Mutating a minibinder against a zinc-binding dehydrogenase from Actinomycetes

Target sequence: MSTAATDAGLTSYHAIVAVGGAKAGMKAGVIGLGGLGYIGARVAVLAGAEVYGAEVNPEARKLAGEIGLSGVADSIEAFKDKDLDLIVDYAGFGTTTSAATETLAEFGTLVQVGMGRLEATINTCPRPGRVC

Starting binder sequence: SYNWYVENFTKEDIRELLRALEERDLERAARVAERVLQRAAPKGKRVAIDLGALKTEEDREEFLRENRKIAEAALKRLNQ

All structures and effects on binding described here came from computational prediction, not from laboratory measurement.

1. The Y2M, K55L variant was predicted to be no different from the starting design in binding. Binder position 2 had no lasting target contact as either Tyr or Met. Loop residue Lys55 had rested against target Asp7 and Thr11, which leucine only grazed. Neither mutation was kept.

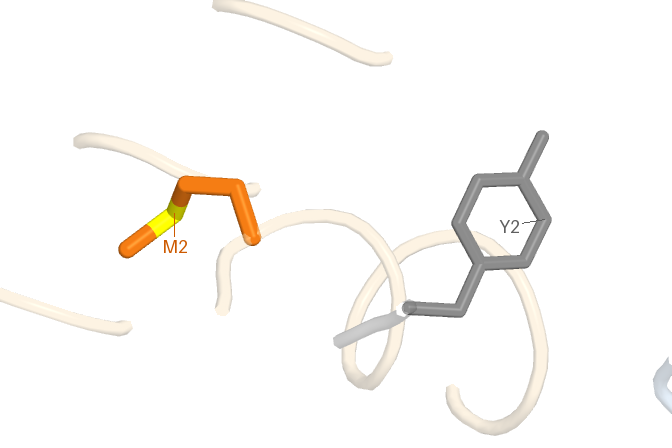
Y2M, with the old binder overlaid on the new pose, in the close-up colours of gray for the old side chain, orange for the new and blue for target residues (none near enough here). Here and below, any dashes link polar atoms that lie close in one sampled model; the text follows the consensus of the predictions, so the two can differ.

2. The A74I variant was predicted to bind the target about as well. Ala74, in the binder's fourth helix, had made no stable contact, whereas the larger isoleucine reached target Ile122. A backbone hydrogen bond between binder Gly44 and target Phe107 was lost, possibly offsetting the gain.

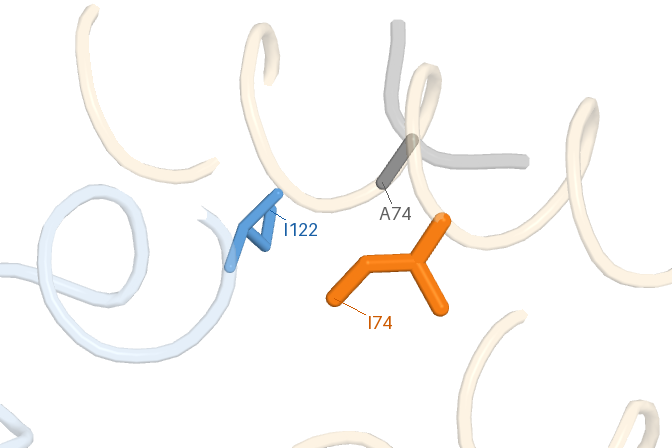
A74I beside target Ile122.

3. As for A74L, predicted binding ended up about the same as before. Leucine also reached target Ile122, this time without that hydrogen bond being lost. The hydrophobic contact therefore seemed to be worth little, and Ala74 stayed.

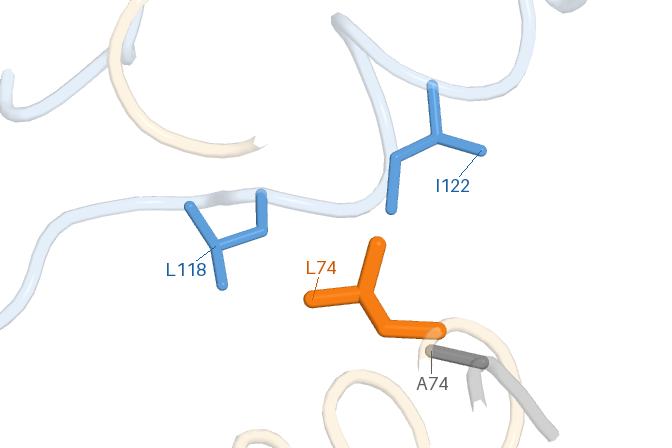
A74L with target Leu118 and Ile122.

4. For this binder, K45R with K55F was predicted to hinder binding severely. Loop residue Lys45 had hydrogen-bonded to the backbone of target Thr101 and Leu104, and the variant could not be placed reliably. Arginine's broader tip may have fitted that site poorly, but the bulky Phe55 could also have been responsible.

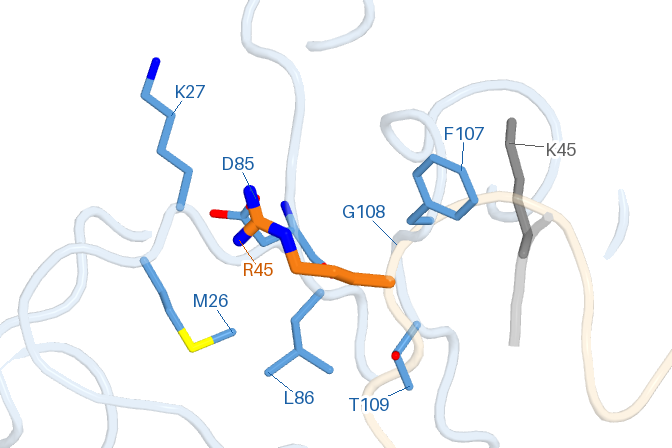
K45R, overlaid on the earlier pose, near target Phe107, Gly108 and Thr109.

5. The E66N variant was a stronger predicted binder than the starting design. Glu66, in the fourth helix, had no persistent partner, while the shorter, neutral asparagine hydrogen-bonded to the backbone of target Gly116. An amide can donate a hydrogen bond where a carboxylate cannot, which may explain the gain. The binder also moved, bringing its Trp4 against target Ser98 and its Ala41 against target Thr101. This became the best design so far.

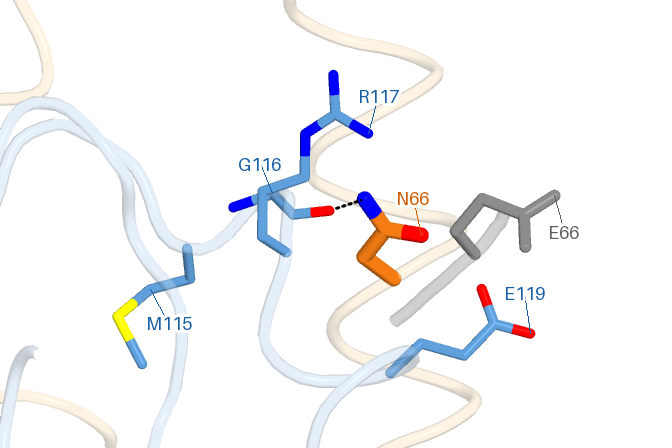
E66N near target Met115, Gly116 and Arg117, with the old binder overlaid on the new pose.

6. The N3E, G44S variant was predicted to bind the target better. Binder loop residue Ser44 kept glycine's backbone hydrogen bond to target Phe107, lay against that residue and added a hydrogen bond to target Glu106. In the first helix, Glu3 lost asparagine's faint contact with target Thr121 and Ile122. The binder resettled, with its Ala33, Phe63 and Asn67 engaging target Leu118. Serine's hydroxyl offered the likelier explanation, though it was not tested alone. Both mutations were carried forward.

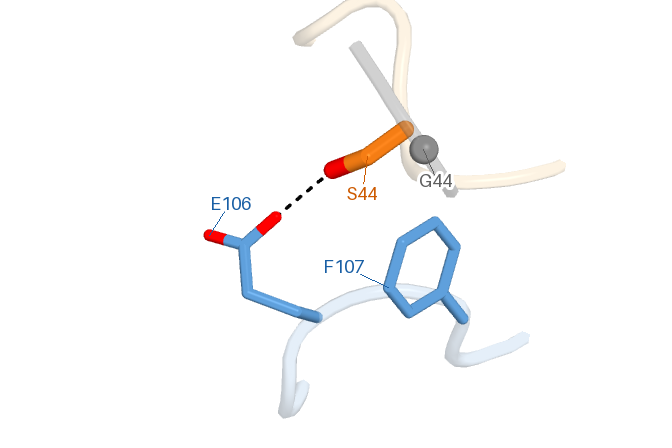
G44S with target Glu106 and Phe107.

7. As for L37Q, the binder ended up binding worse in the prediction. Leu37, in the third helix, had only brushed target Thr97, while glutamine formed a hydrogen bond to target Gln112. That bond perhaps failed to repay the cost of placing a polar group where a hydrophobic one had been.

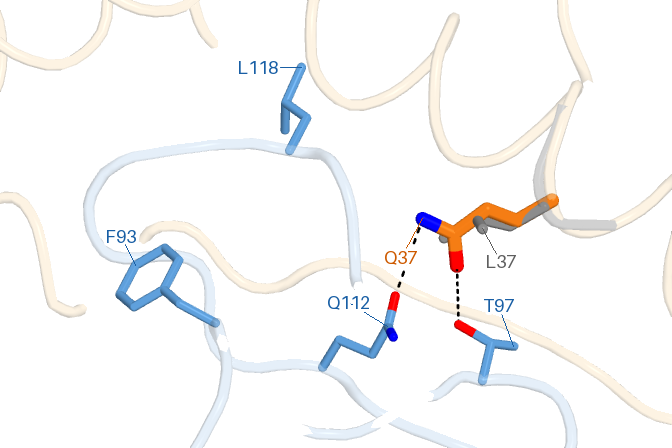
L37Q among target Phe93, Thr97, Gln112 and Leu118.

8. For this binder, A29L was predicted to hinder binding. Ala29, also in the third helix, had lightly touched target Leu118, but leucine found no stable partner. The binder shifted, and its Ala33, Phe63 and Asn67 all let go of that target leucine. New contacts from binder Trp4 and Tyr5 apparently did not compensate.

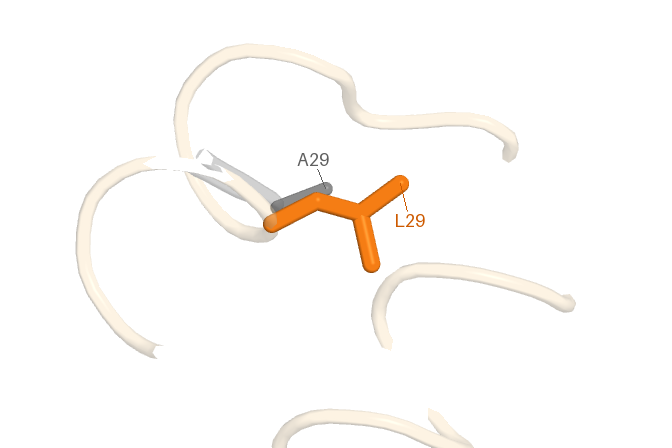
A29L, with no target residue near enough to draw.

9. The L37E, A53P variant was a far weaker predicted binder than the best design so far. Binder Leu37 had grazed target Thr97, and loop residue Ala53 had lain loosely by target Thr11 and Val113 to Met115. No trustworthy arrangement emerged for the variant. A charge at position 37 or proline's backbone constraint could each have caused this.

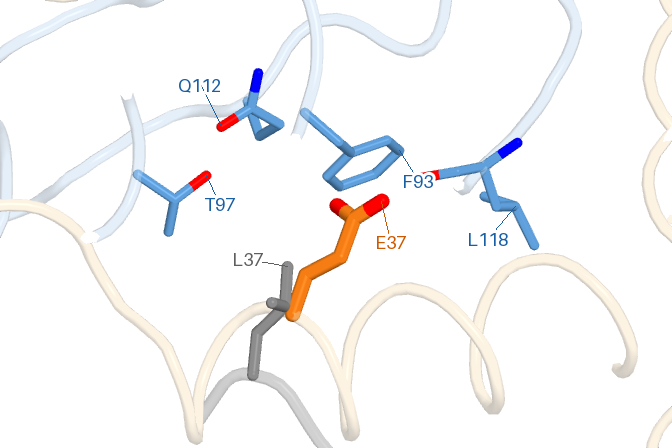
L37E, overlaid on the earlier pose, near target Phe93, Thr97, Gln112 and Leu118.

10. The I49T variant was predicted to bind the target worse. Ile49 sat in the binder strand that paired with the target's strand, just touching target Gln112. Threonine contacted target Met115, but the binder moved and its Asp50 lost a backbone hydrogen bond to target Gly114. The larger, nonpolar isoleucine may have held the strand in place better.

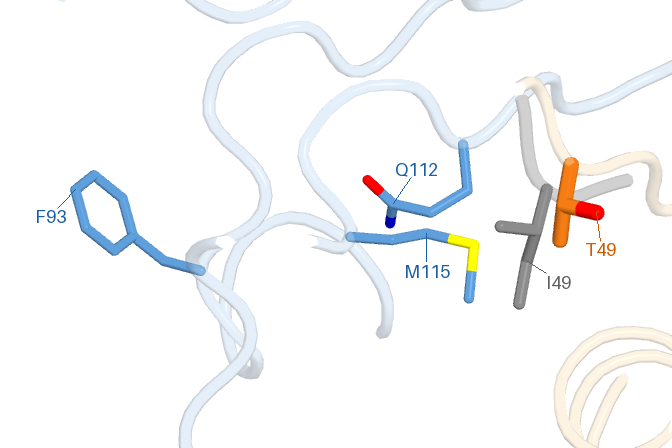
I49T with target Phe93, Gln112 and Met115.

11. As for W4Y with L54R, predicted binding ended up far worse. Trp4, in the binder's first helix, had no regular target contact at this stage, and loop residue Leu54 had skimmed target Gly114 to Gly116. The variant's placement was unreliable. Arg54 might have been repelled by nearby target Arg127 and Arg130, though the smaller ring at position 4 could also have mattered.

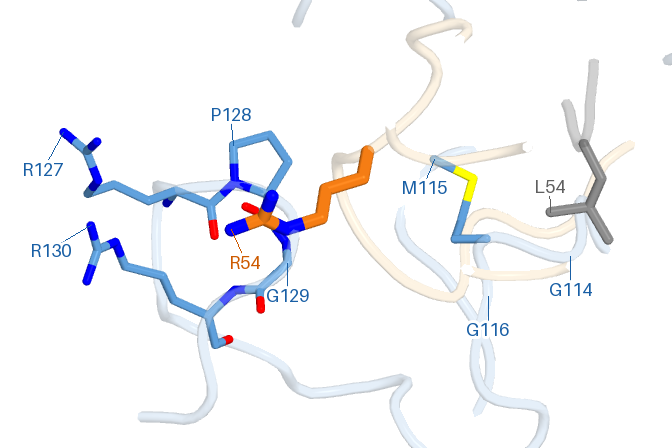
L54R, overlaid on the earlier pose, near target Gly114 to Gly116, Arg127 and Arg130.

12. For this binder, S44T with A53L was predicted to hinder binding. Binder Thr44 leaned on target Leu104 but lost serine's hydrogen bonds to target Glu106 and Phe107. Binder Leu53 made fuller contact than alanine had, meeting target Thr11, Leu36 and Val113. The lost bonds may have outweighed the added packing, but the two effects were not separated.

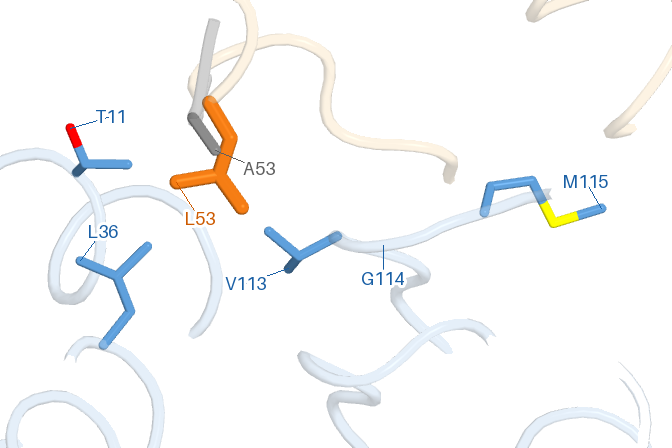
A53L among target Thr11, Leu36 and Val113.

13. The F63R variant was a much weaker predicted binder than the best design so far. Phe63, in the fourth helix, had lain against target Gly116 and Leu118, and with arginine there was no dependable model of the complex. Replacing an aromatic ring with a positive charge probably suited neither this nonpolar patch nor nearby target Arg130.

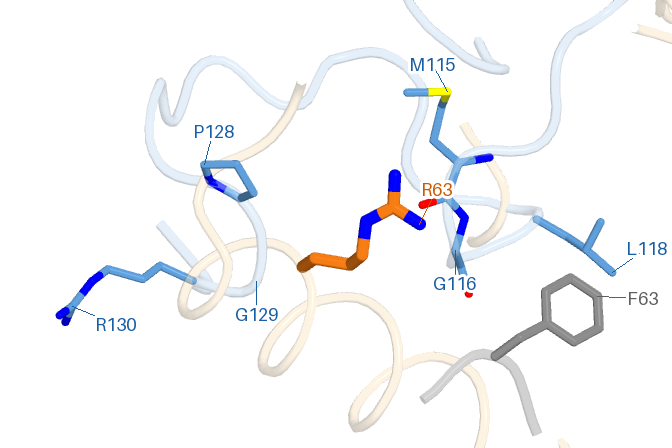
F63R, overlaid on the earlier pose, near target Met115, Gly116, Leu118 and Arg130.

14. The D50Y, L51H variant was predicted to bind the target better. Binder strand residue Asp50 had hydrogen-bonded to target His14 and the backbone of Ala15. Tyrosine instead laid its broad ring against both residues and target Val113, preserving the backbone bonds to target Gln112 and Gly114. Binder His51 lost leucine's slight touch on target Gly114. The binder also shifted, bringing its Tyr2 and Trp4 onto target Phe93. Aromatic packing plausibly drove the gain, but neither mutation could be credited alone. Both were kept.

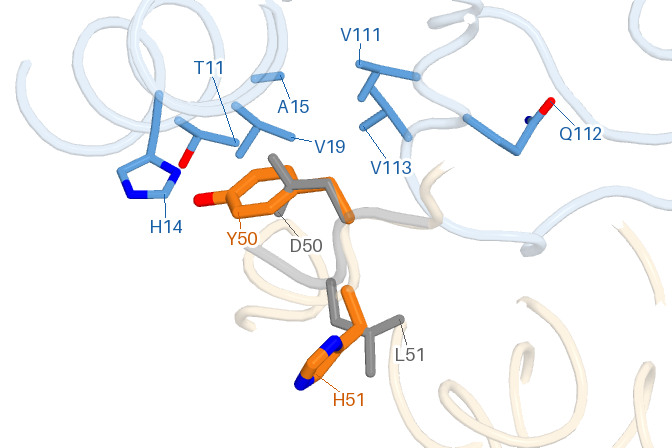
D50Y and L51H near target His14, Ala15, Val19 and Val113.

15. As for E62D, the binder ended up with better predicted binding. Glu62, in the fourth helix, had rested against target Gly116, whereas aspartate formed salt bridges with target Arg127 and Arg130. Since the charge was unchanged, the shorter side chain presumably positioned it better. This became the best design so far.

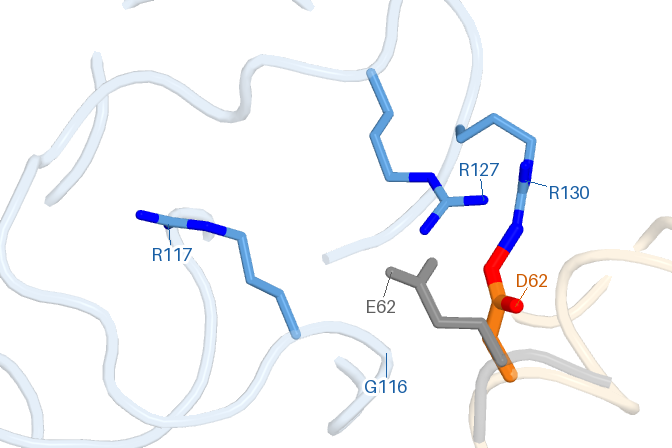
E62D with target Gly116, Arg117, Arg127 and Arg130.

16. For this binder, R46K with E58Y was predicted to hinder binding greatly. Binder strand residue Arg46 had made backbone hydrogen bonds to target Gly108 and Leu110 and lain against Thr109. Glu58, in the fourth helix, had formed a salt bridge with target Arg130. The variant could not be positioned with confidence. Tyrosine cannot make that salt bridge, a plausible cause, although lysine may have contributed.

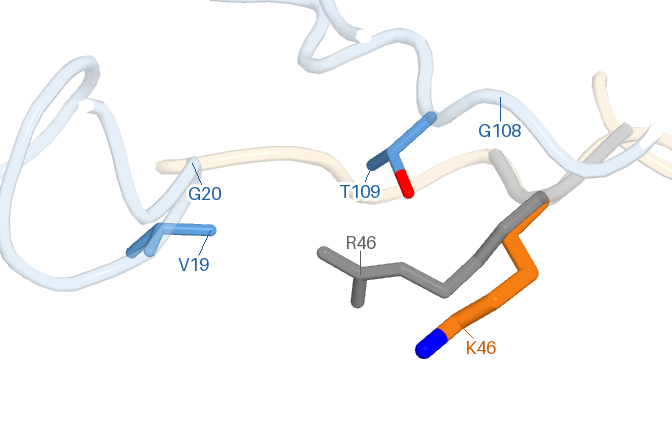
R46K near target Val19, Gly20, Gly108 and Thr109.

17. The P42H variant was a far weaker predicted binder than the best design so far. Binder loop residue Pro42 had sat against target Thr101, and histidine lost that contact. Binder Ser1 and Tyr2 also lost contacts, suggesting that proline's rigid ring helped set the wider fit.

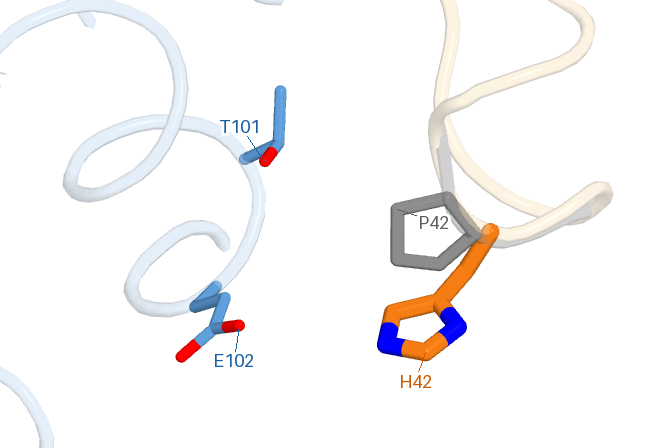
P42H beside target Thr101 and Glu102.

18. The N67H variant was predicted to bind the target far worse. At this position in the fourth helix, both side chains only grazed target Met115, so the local contacts did not explain the drop. Elsewhere, binder Ser1, Tyr2 and Val47 lost contacts with target Thr95, Phe93 and Leu110, respectively.

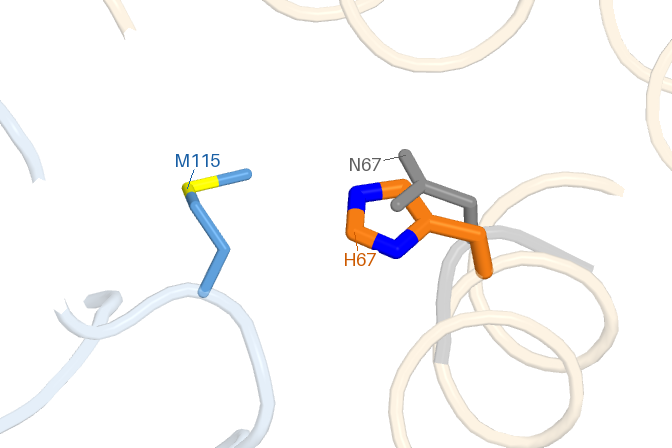
N67H beside target Met115.

19. As for Y50D with D62E, predicted binding ended up far worse. Binder Asp50 still hydrogen-bonded to target His14, as tyrosine had come to do, and regained its bond to the backbone of target Ala15, but it lacked the ring's packing against His14. Binder Glu62 lost both salt bridges, and binder Ala53 and Leu54 left target Val131. The result agreed with the earlier gains, although the double reversal did not isolate tyrosine's share.

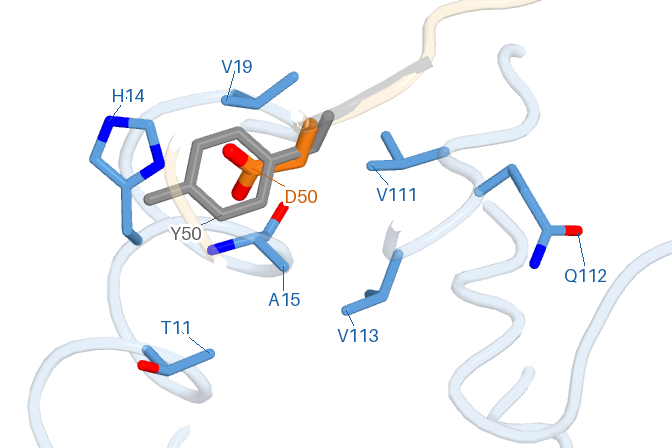
Y50D near target His14, Ala15, Val19 and Val113.

The best design overall was variant 15, carrying N3E, G44S, D50Y, L51H, E62D and E66N. It was predicted to bind far better than the starting design, and its interface was modelled with confidence.

Final binder sequence: SYEWYVENFTKEDIRELLRALEERDLERAARVAERVLQRAAPKSKRVAIYHGALKTEEDREDFLRNNRKIAEAALKRLNQ

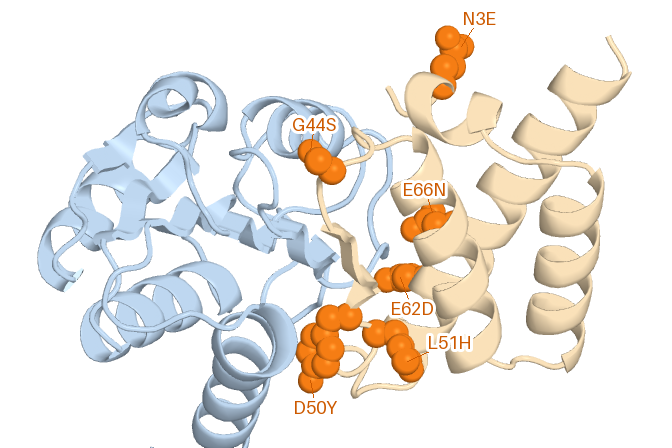
The final complex, with the target pale blue, the binder pale orange and side chains that differ from the start as orange spheres.

For this target, the predictions favored a binder strand whose residues 46, 48 and 50 paired through their backbone with target Gly108 to Gly114. Along it, they favored nonpolar Ile49 by target Met115 and, with less certain credit, aromatic Tyr50 against target His14, Ala15 and Val19. The preceding binder loop did best with Pro42 on target Thr101, a small hydroxyl at position 44 for target Glu106, and Lys45 bonding to the target backbone.

In the binder's fourth helix, the predictions favored acidic Glu58, Asp59 and especially the short Asp62 facing target Arg127 and Arg130, along with aromatic Phe63 by target Met115 and the amide of Asn66 at the backbone of target Gly116. Binder Tyr2, Trp4, Tyr5 and Leu37 completed the interface by covering target Phe93.

The predictions disfavored polar replacements at binder positions 37 and 49, a positive charge at 63, leucine at 29 and histidine at 42 or 67. Extra hydrophobic bulk at 74 brought no predicted gain, and new contacts often failed to help when established ones were lost.